Engineer: How does an antibody grip a site where charged side chains sit among hydrophobic ones, beside exposed strand backbone? That is the problem on Transcription elongation factor 1 homolog.

The target sequence is MGKRKSSSKKPTGSKRPPPLDTVFTCLFCNHEKAVSCKIDEKARIGYLSCKICGQKFSADTNPLDQPIDVYSLWIDACEDVANEQER

The starting Fv is VH: QVQLVQSGAEVKKPGSSVKVSCKASGGTINNYVVSWVRQAPGQGLEYLGWINVEYDYTKYNEKFKGRVTITADKSTSTAYMELSSLRSEDTAVYYCARTTPDFDLDEDNSDYWGQGTMVTVSS VL: DVVMTQSPLSLPVTLGQPASISCRSSQSLVGIRPWLYLYWFQQRPGQSPRRLIYKVSTRDSGVPDRFSGSGSGTDFTLKISRVEAEDVGVYYCMQELHASYTFGQGTKLEIK

Predicted structure:
Amino acid sequence: MGKRKSSSKKPTGSKRPPPLDTVFTCLFCNHEKAVSCKIDEKARIGYLSCKICGQKFSADTNPLDQPIDVYSLWIDACEDVANEQER
Amino acid sequence: QVQLVQSGAEVKKPGSSVKVSCKASGGTINNYVVSWVRQAPGQGLEYLGWINVEYDYTKYNEKFKGRVTITADKSTSTAYMELSSLRSEDTAVYYCARTTPDFDLDEDNSDYWGQGTMVTVSS
Amino acid sequence: DVVMTQSPLSLPVTLGQPASISCRSSQSLVGIRPWLYLYWFQQRPGQSPRRLIYKVSTRDSGVPDRFSGSGSGTDFTLKISRVEAEDVGVYYCMQELHASYTFGQGTKLEIK
């Protein structure tokens, strides 16, 4: 009888999913991890700023919005401005 | 107790350059934005540009593109503004100001202003 | 080019009375709340400017609560609820757009 390779699975530790990002790439200066997004839950305002080139943005937020949703609103707002200027 | 101390008044001829210094004492500029603003006699404020000292990143008012150069020396905590090809309409008081790069993340966002530097351009 | 238009340019006020200064931007800021990138500055006679208000309505440290800012879109207002003698000076609004700054032409506040 030949030897068989034993196979055993060790339990992997339970890991929490990583938190959503709160820092992002700047659309204007293109530096990574330069844009910070925060939400003031009481005021329901999301804030965004680039620590390098100083681009800023703010918008009303919904109760379940996360920092990445503020970044998405910024992308949309920049697209809206660009489309208006092309007209 | 941060204090910004600017270099002294200057009289310049048209076509020359001027370099104004702005030194921090009781603090530093190294993690801050230093902005430059001027005021012609009897007129309002006009923005020239700024430097984010930590990242050596500059932004200039398009009106002055090509004539303004803003720099900083971290070792002396001093910012500089150089204006070239001077004209009589550049006669003004030039101010520096220190602010934080991110108002939304900092509870104390107080600005600090230099005392101003009079630059007179005359033939 | 952004143009910031202030009204009035000269504002004589009786001590203890309210004062109101308007500022209009020729261009909306990027985002849903463009007024968050509006600032107010005070320059007392013979002094350097100082920031009073940032983000349209947030007072800087040490600014008395008789100063308030408001507005949205392209129209913004600085109010002084009860003018005091120390309030004499020139008031400027400033708009930030794409990290560039533009001042209004100033409003000179005087005690009459």
């Amino acid at each position: 009888m030949g030897k068989r390779k034993s196979s055993s699975k060790k339990p992997t530790g339970s890991k929490r999913p990583p938190p959503l990002d709160t820092v992002f790439t700047c659309l204007f200066c293109n530096h990574e991890k330069a844009v910070s997004c925060k939400i003031d839950e009481k005021a329901r305002i999301g804030y965004l700023s680039c620590k390098i080139c100083g681009q800023k943005f703010s918008a009303d937020t919904n109760p379940l919005d996360q920092p990445i949703d503020v970044y998405s609103l910024w992308i949309d707002a920049c697209e809206d401005v660009a489309n208006e200027q092309e007209r | 107790q941060v204090q910004l101390v600017q270099s002294g008044a200057e009289v310049k001829k048209p076509g020359s350059s001027v370099k104004v210094s702005c030194k921090a004492s009781g603090g530093t500029i190294n993690n801050y934005v230093v902005s430059w603003v001027r005021q012609a006699p009897g007129q309002g404020l006009e923005y020239l540009g700024w430097i984010n000292v930590e990242y050596d990143y500059t932004k200039y008012n398009e009106k002055f593109k090509g004539r303004v150069t803003i720099t900083a020396d971290k070792s002396t905590s001093t910012a500089y503004m150089e204006l070239s090809s001077l004209r009589s309409e550049d006669t003004a008081v030039y101010y520096c100001a220190r602010t934080t790069p991110d108002f939304d993340l900092d509870e104390d966002n107080s600005d600090y202003w230099g005392q101003g530097t009079m630059v007179t351009v005359s033939s | 080019d952004v143009v910031m238009t202030q009204s009035p340019l000269s504002l004589p006020v009786t001590l203890g009375q309210p004062a109101s200064i308007s500022c209009r931007s020729s261009q909306s800021l990027v985002g849903i709340r463009p007024w968050l990138y509006l600032y107010w500055f005070q320059q007392r006679p013979g002094q350097s400017p100082r920031r009073l208000i940032y983000k349209v309505s947030t007072r800087d440290s040490g600014v008395p609560d008789r100063f308030s800012g408001s507005g949205s879109g392209t129209d913004f207002t600085l109010k002084i609820s009860r003018v005091e003698a120390e309030d004499v000076g020139v008031y400027y609004c400033m708009q930030e757009l794409h990290a560039s700054y533009t001042f209004g032409q100033g409003t000179k506040l005087e005690i009459k």

Analyst: It must compensate for the water that polar groups lose on burial. Every structure and binding effect here comes from computation, not experiment. Numbering is sequential along each chain. Binder residues are marked heavy or light, and the others are the target's.

Engineer: Is predicted binding stronger or weaker with heavy N52V, heavy Y57L and light E96Q?

Analyst: Far weaker. In the baseline, heavy Asn52 in CDR-H2 hydrogen-bonds to the backbone of target Lys51 and Ile52, heavy Tyr57 lies against Cys29, Ile52 and Cys53, and light Glu96 forms a salt bridge with Lys56. Valine's side chain cannot hydrogen-bond and glutamine is uncharged, but the mutant has no reliable pose to show which loss matters.

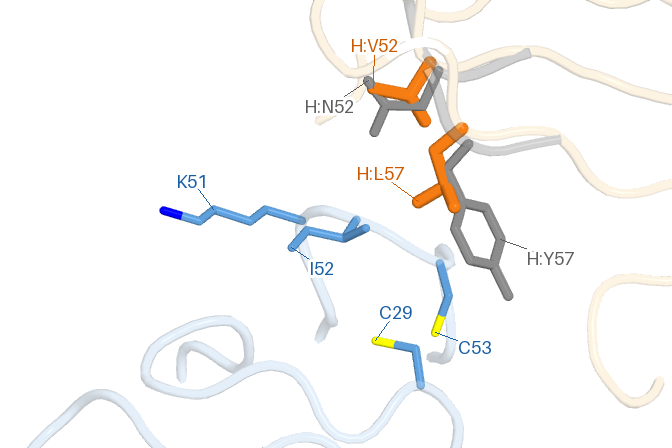
Heavy Y57L and N52V are laid onto the baseline pose near target Cys29, Lys51, Ile52 and Cys53, with old side chains gray, new ones orange and target residues blue. Here and below, any dashes link polar atoms that lie close in one sampled model; the text follows the consensus of the predictions, so the two can differ.

Engineer: Are light R33V, H98N and A99G expected to enhance affinity or reduce it?

Analyst: They are expected to reduce it sharply. Light Arg33 in CDR-L1 pairs with target Asp60 and rests on Ile45. In CDR-L3, light His98 meets Phe28 and hydrogen-bonds to Gln55, while light Ala99 touches Gly54. Smaller, neutral side chains may give up those contacts, though the mutant's placement is uncertain.

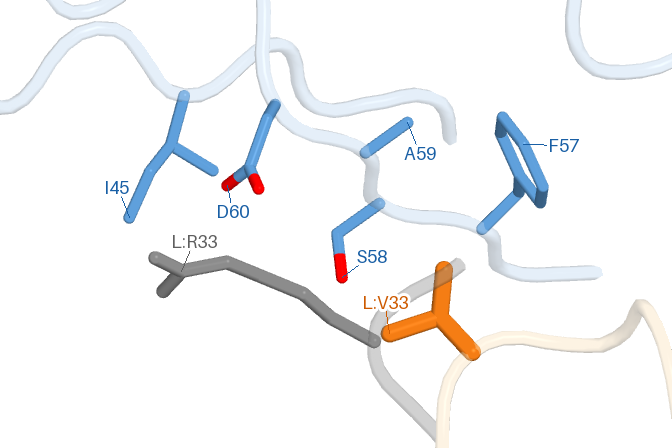
Light R33V is shown with target Ile45, Ser58 and Asp60.

Engineer: Do heavy Y57D, heavy F103L and light I32M strengthen the hold?

Analyst: No, modelled binding gets much weaker, with no clear pose. Aspartate puts charge where heavy Tyr57 covers a largely nonpolar patch, a plausible penalty. But the mutant also alters heavy Phe103, which leans on target Lys56, and light Ile32, which pairs backbones with Ser58.

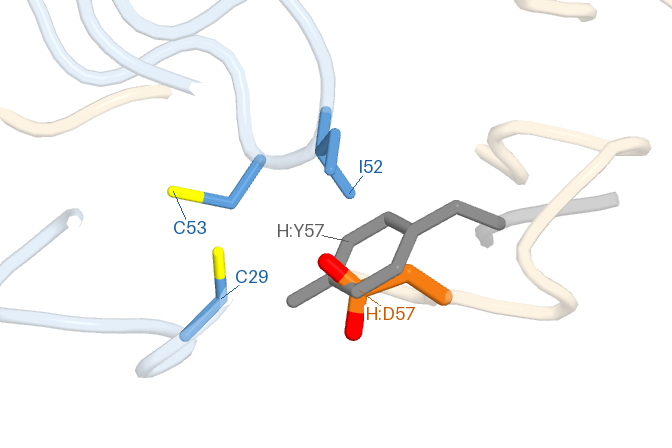
Heavy Y57D is shown with target Cys29, Ile52 and Cys53.

Engineer: Is binding lost with heavy Y55F and D104E?

Analyst: Yes, predicted binding declines steeply. Heavy Tyr55 in CDR-H2 rests against target Lys51 and Ile52, while heavy Asp104 in CDR-H3 has no stable partner. The mutant cannot be placed reliably, and the contacts don't explain why such conservative replacements cost so much.

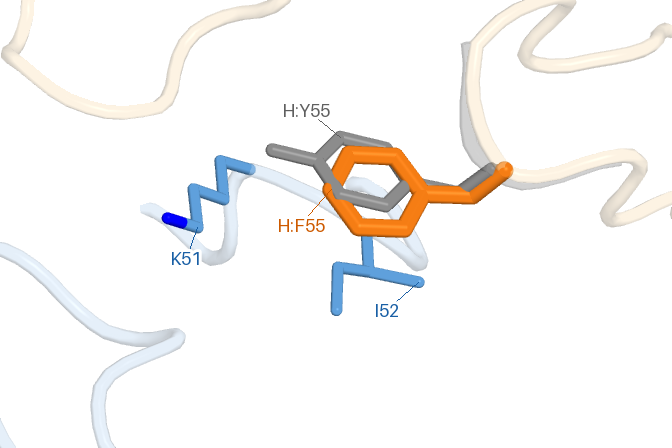
Heavy Y55F is laid onto the baseline pose beside target Lys51 and Ile52.

Engineer: If light Y37W and E96R were made, would binding suffer?

Analyst: Yes, severely, in the prediction. Light Tyr37 hydrogen-bonds to the target backbone from Lys56 to Ser58, and tryptophan is bulkier and lacks its hydroxyl. Arginine at light 96 reverses the charge facing Lys56. Crowding and repulsion are reasonable inferences, with no dependable pose to confirm them.

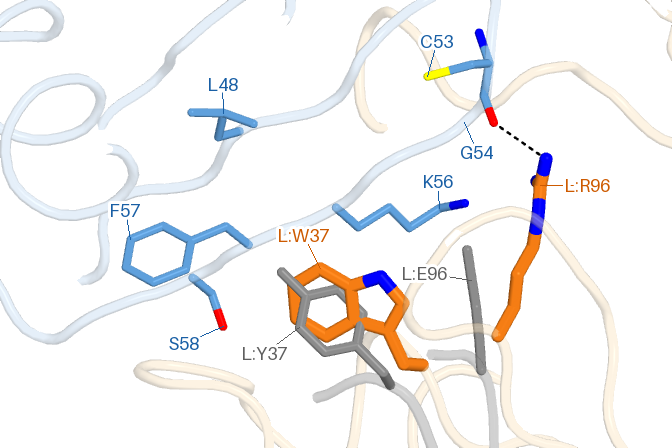
Light Y37W and E96R are shown with target Lys56, Phe57 and Ser58.

Engineer: Stronger or weaker with heavy L105F and light Y101H?

Analyst: Neither; computed binding is about equal, so neither replacement is kept. Heavy Phe105 reaches target Ser36, Cys37 and Lys38, whereas the leucine has no lasting contact. Light 101 has none in either form. Added contact evidently need not bring a net gain.

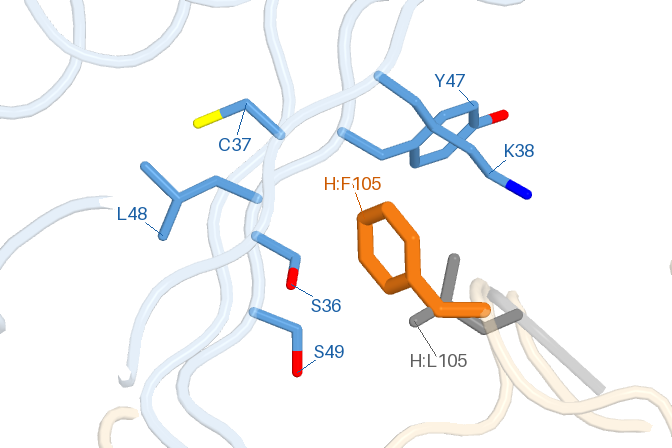
Heavy L105F is shown with target Ser36, Cys37 and Lys38.

Engineer: Should heavy Y55F and Y57L enhance affinity or reduce it?

Analyst: They are expected to reduce it. These tyrosines flank target Ile52, and the mutant sheds both hydroxyls and one ring. The patch may prefer broad aromatics with polar tips, although the new arrangement is unresolved.

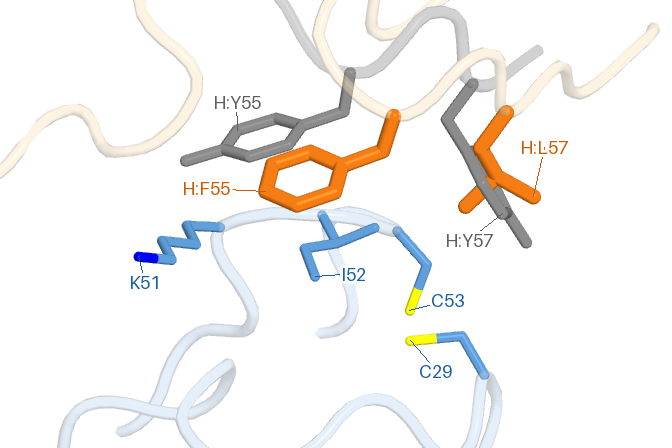
Heavy Y57L and Y55F are shown with target Cys29, Lys51, Ile52 and Cys53.

Engineer: Does heavy Y55N with light K55S tighten the grip?

Analyst: No, predicted binding gets far weaker, and no convincing pose emerges. Asparagine probably cannot cover target Lys51 and Ile52 as the ring of heavy Tyr55 does. Light Lys55 in CDR-L2 has no regular contact, but losing its charge could matter indirectly.

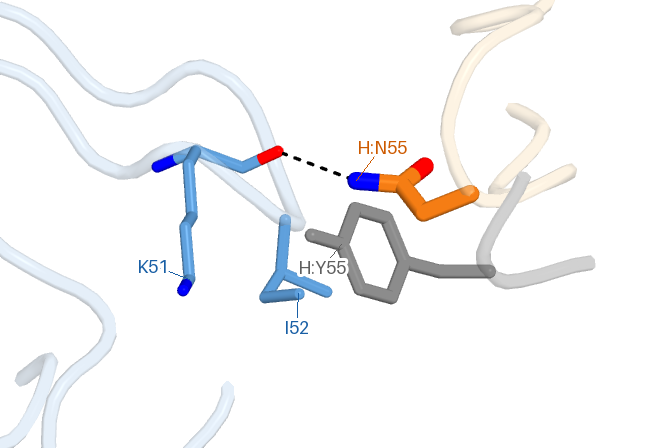
Heavy Y55N is shown with target Lys51 and Ile52.

Engineer: Is binding lost with heavy D102N and light G31V?

Analyst: No, it's predicted to be preserved, and the baseline stays. Heavy 102 gives up a faint touch on target Ser49. Light 31 goes from grazing Phe57 and Ser58 to grazing Phe57 and Ala77. Such marginal contacts may explain the tolerance.

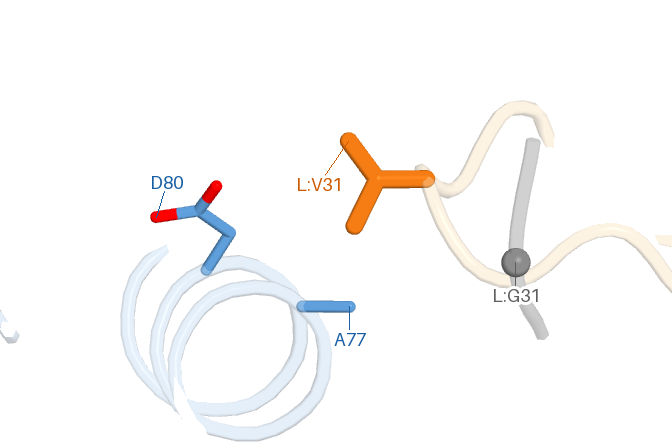
Light G31V is shown near target Ala77 and Asp80, with the old binder laid onto the new pose.

Engineer: Would binding suffer with heavy D104V and light I32V?

Analyst: Yes, modelled binding suffers greatly, leaving the pose in doubt. Valine could in principle keep light Ile32's backbone bond to target Ser58, but might fit Ala59 less well. Heavy Asp104 has no settled contact, so any effect there may involve loop shape or charge.

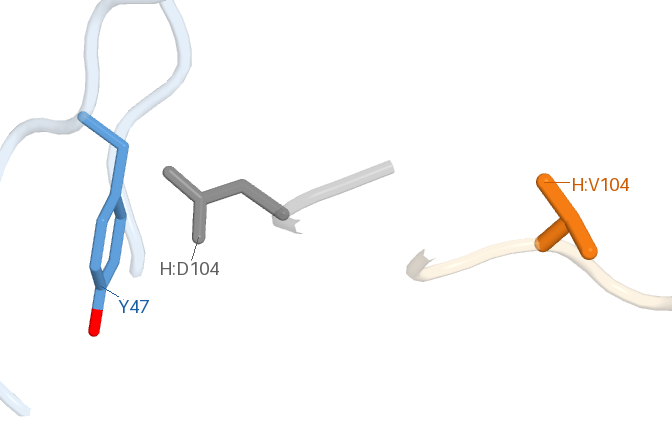
Heavy D104V is laid onto the baseline pose near target Tyr47.

Engineer: Which word fits heavy Y57V with light E96Q: stronger or weaker?

Analyst: Weaker, by a wide predicted margin. Valine lacks heavy Tyr57's reach over target Ile52 and Cys53, and glutamine cannot form light Glu96's salt bridge to Lys56. Either could explain why the mutant finds no definite pose.

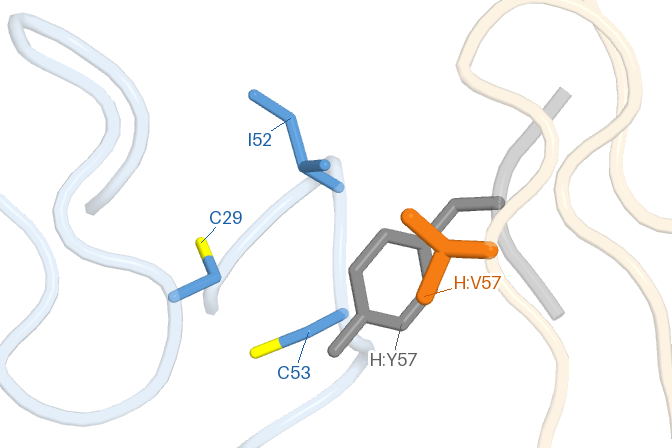
Heavy Y57V is shown with target Cys29, Ile52 and Cys53.

Engineer: Are heavy Y55W and F103Q affinity-enhancing or affinity-reducing?

Analyst: They are expected to be reducing. The pose shifts, and heavy Trp55 keeps target Ile52 but trades Lys51 for His31. Heavy Gln103 loses the phenylalanine's packing against Lys56. The larger ring may fit less well, but its effect cannot be separated from that loss.

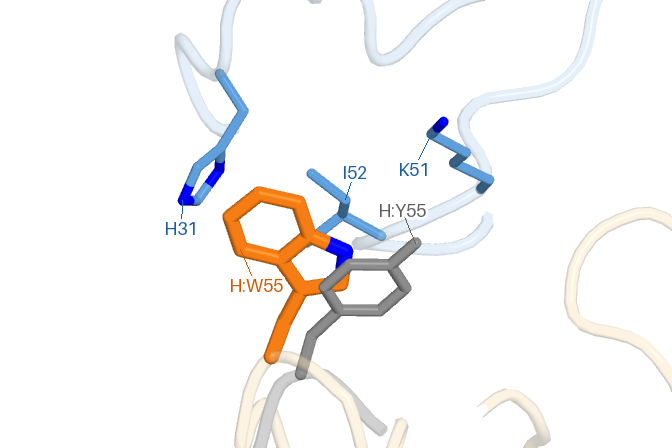
Heavy Y55W is shown with target His31, Lys51 and Ile52.

Engineer: Do heavy P101Q and light P34R strengthen the hold?

Analyst: Yes, they strengthen predicted binding, and this mutant becomes the baseline. Light Pro34 has no consistent contact, but in the shifted pose light Arg34 pairs backbones with target Ser58 and forms a salt bridge with Asp60. Heavy 101 goes from brushing Lys51 to brushing Cys50 through Gly54, plus Lys56. Proline restricts the backbone and lacks an amide hydrogen, so replacing it may help either loop adapt.

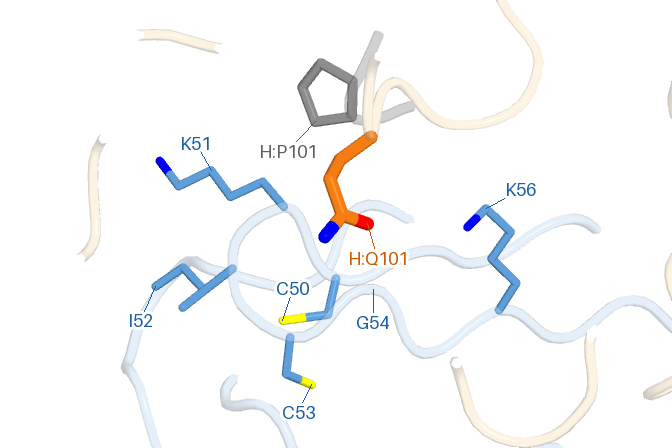
Heavy P101Q is shown with target Cys50 through Gly54 and Lys56.

Engineer: Is binding lost on adding heavy T100D, light L36I and light Y37F?

Analyst: No, a gain is predicted, and all three carry forward. Unlike the leucine, light Ile36 nestles against target Ile45, Tyr47 and Ser58, with a backbone hydrogen bond to Ser58. Light Tyr37 meets only Lys56 in this baseline, so its hydroxyl may be dispensable; phenylalanine covers Lys56, Phe57 and Ser58. Heavy Phe103 also regains Lys56, while heavy 100 stays unengaged. Closer packing on the strands is a likely reason, but no replacement is isolated.

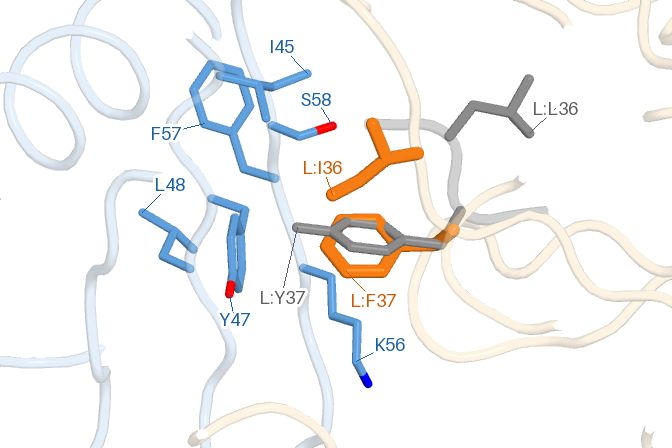
Light Y37F and L36I are shown with target Ile45, Tyr47 and Lys56 through Ser58, with the old binder laid onto the new pose.

Engineer: If heavy Q101Y and light H98N were made, would binding suffer?

Analyst: No, computed binding actually improves, and both are kept. Where heavy Gln101 only skims the surface, heavy Tyr101 makes a backbone hydrogen bond to target Lys56. The pose moves, and heavy Phe103 leaves Lys56. Light 98 just grazes Gln55 before and after. The new bond may contribute, though the credit belongs to the pair.

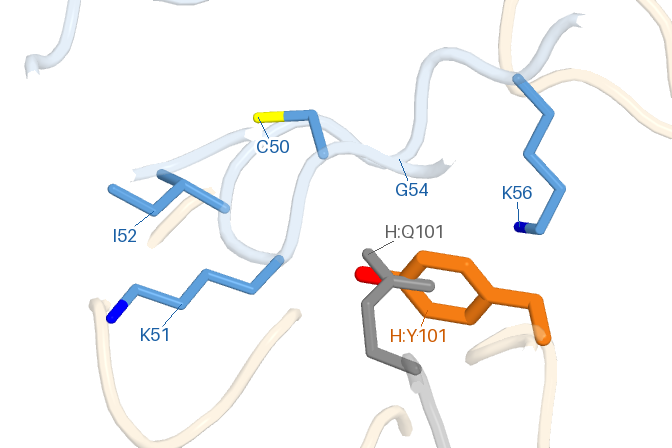
Heavy Q101Y is shown with target Lys51, Gly54 and Lys56, with the old binder laid onto the new pose.

Engineer: Which design comes out best overall?

Analyst: That mutant, carrying heavy T100D and P101Y with light P34R, L36I, Y37F and H98N. It is predicted to bind far better than the start, and its interface is modelled with confidence.

Its sequence is VH: QVQLVQSGAEVKKPGSSVKVSCKASGGTINNYVVSWVRQAPGQGLEYLGWINVEYDYTKYNEKFKGRVTITADKSTSTAYMELSSLRSEDTAVYYCARTDYDFDLDEDNSDYWGQGTMVTVSS VL: DVVMTQSPLSLPVTLGQPASISCRSSQSLVGIRRWIFLYWFQQRPGQSPRRLIYKVSTRDSGVPDRFSGSGSGTDFTLKISRVEAEDVGVYYCMQELNASYTFGQGTKLEIK

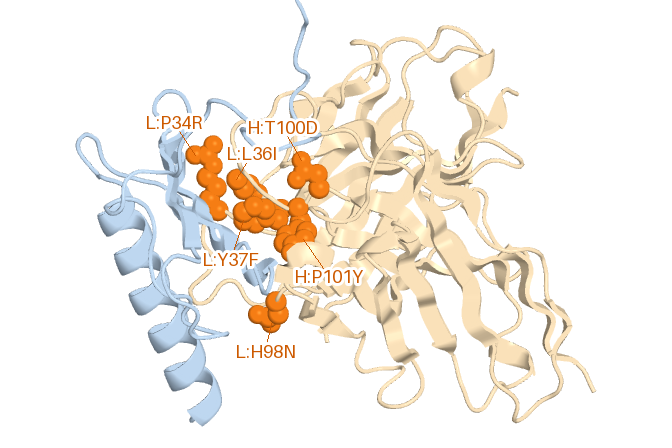
The final complex shows the target in pale blue and the binder in pale orange, with side chains that differ from the start as orange spheres.

Engineer: So what does this target want from a binder?

Analyst: The predictions favor aromatic cover over the target's Lys51 to Cys53 loop from heavy Trp50, Tyr55 and Tyr57, with heavy Asn52 bonding to its backbone. Around target Lys56, they favor an acid at light 96, rings at light 35 and 37, and a backbone bond from heavy Tyr101.

Along the strands, light Arg34 and Ile36 make backbone bonds to Ser58, with the arginine's charge meeting Asp60 and the branched hydrophobe covering Ile45 and Tyr47. In the final pose, heavy Phe103 and Leu105 lie against Lys38 while heavy Asp104 pairs with its charge.

The predictions argue against replacing heavy Tyr55, Tyr57 or Asp104, neutralizing or reversing light Glu96, or restoring the prolines at heavy 101 and light 34. Every mutant combines replacements, so each of these preferences remains an inference.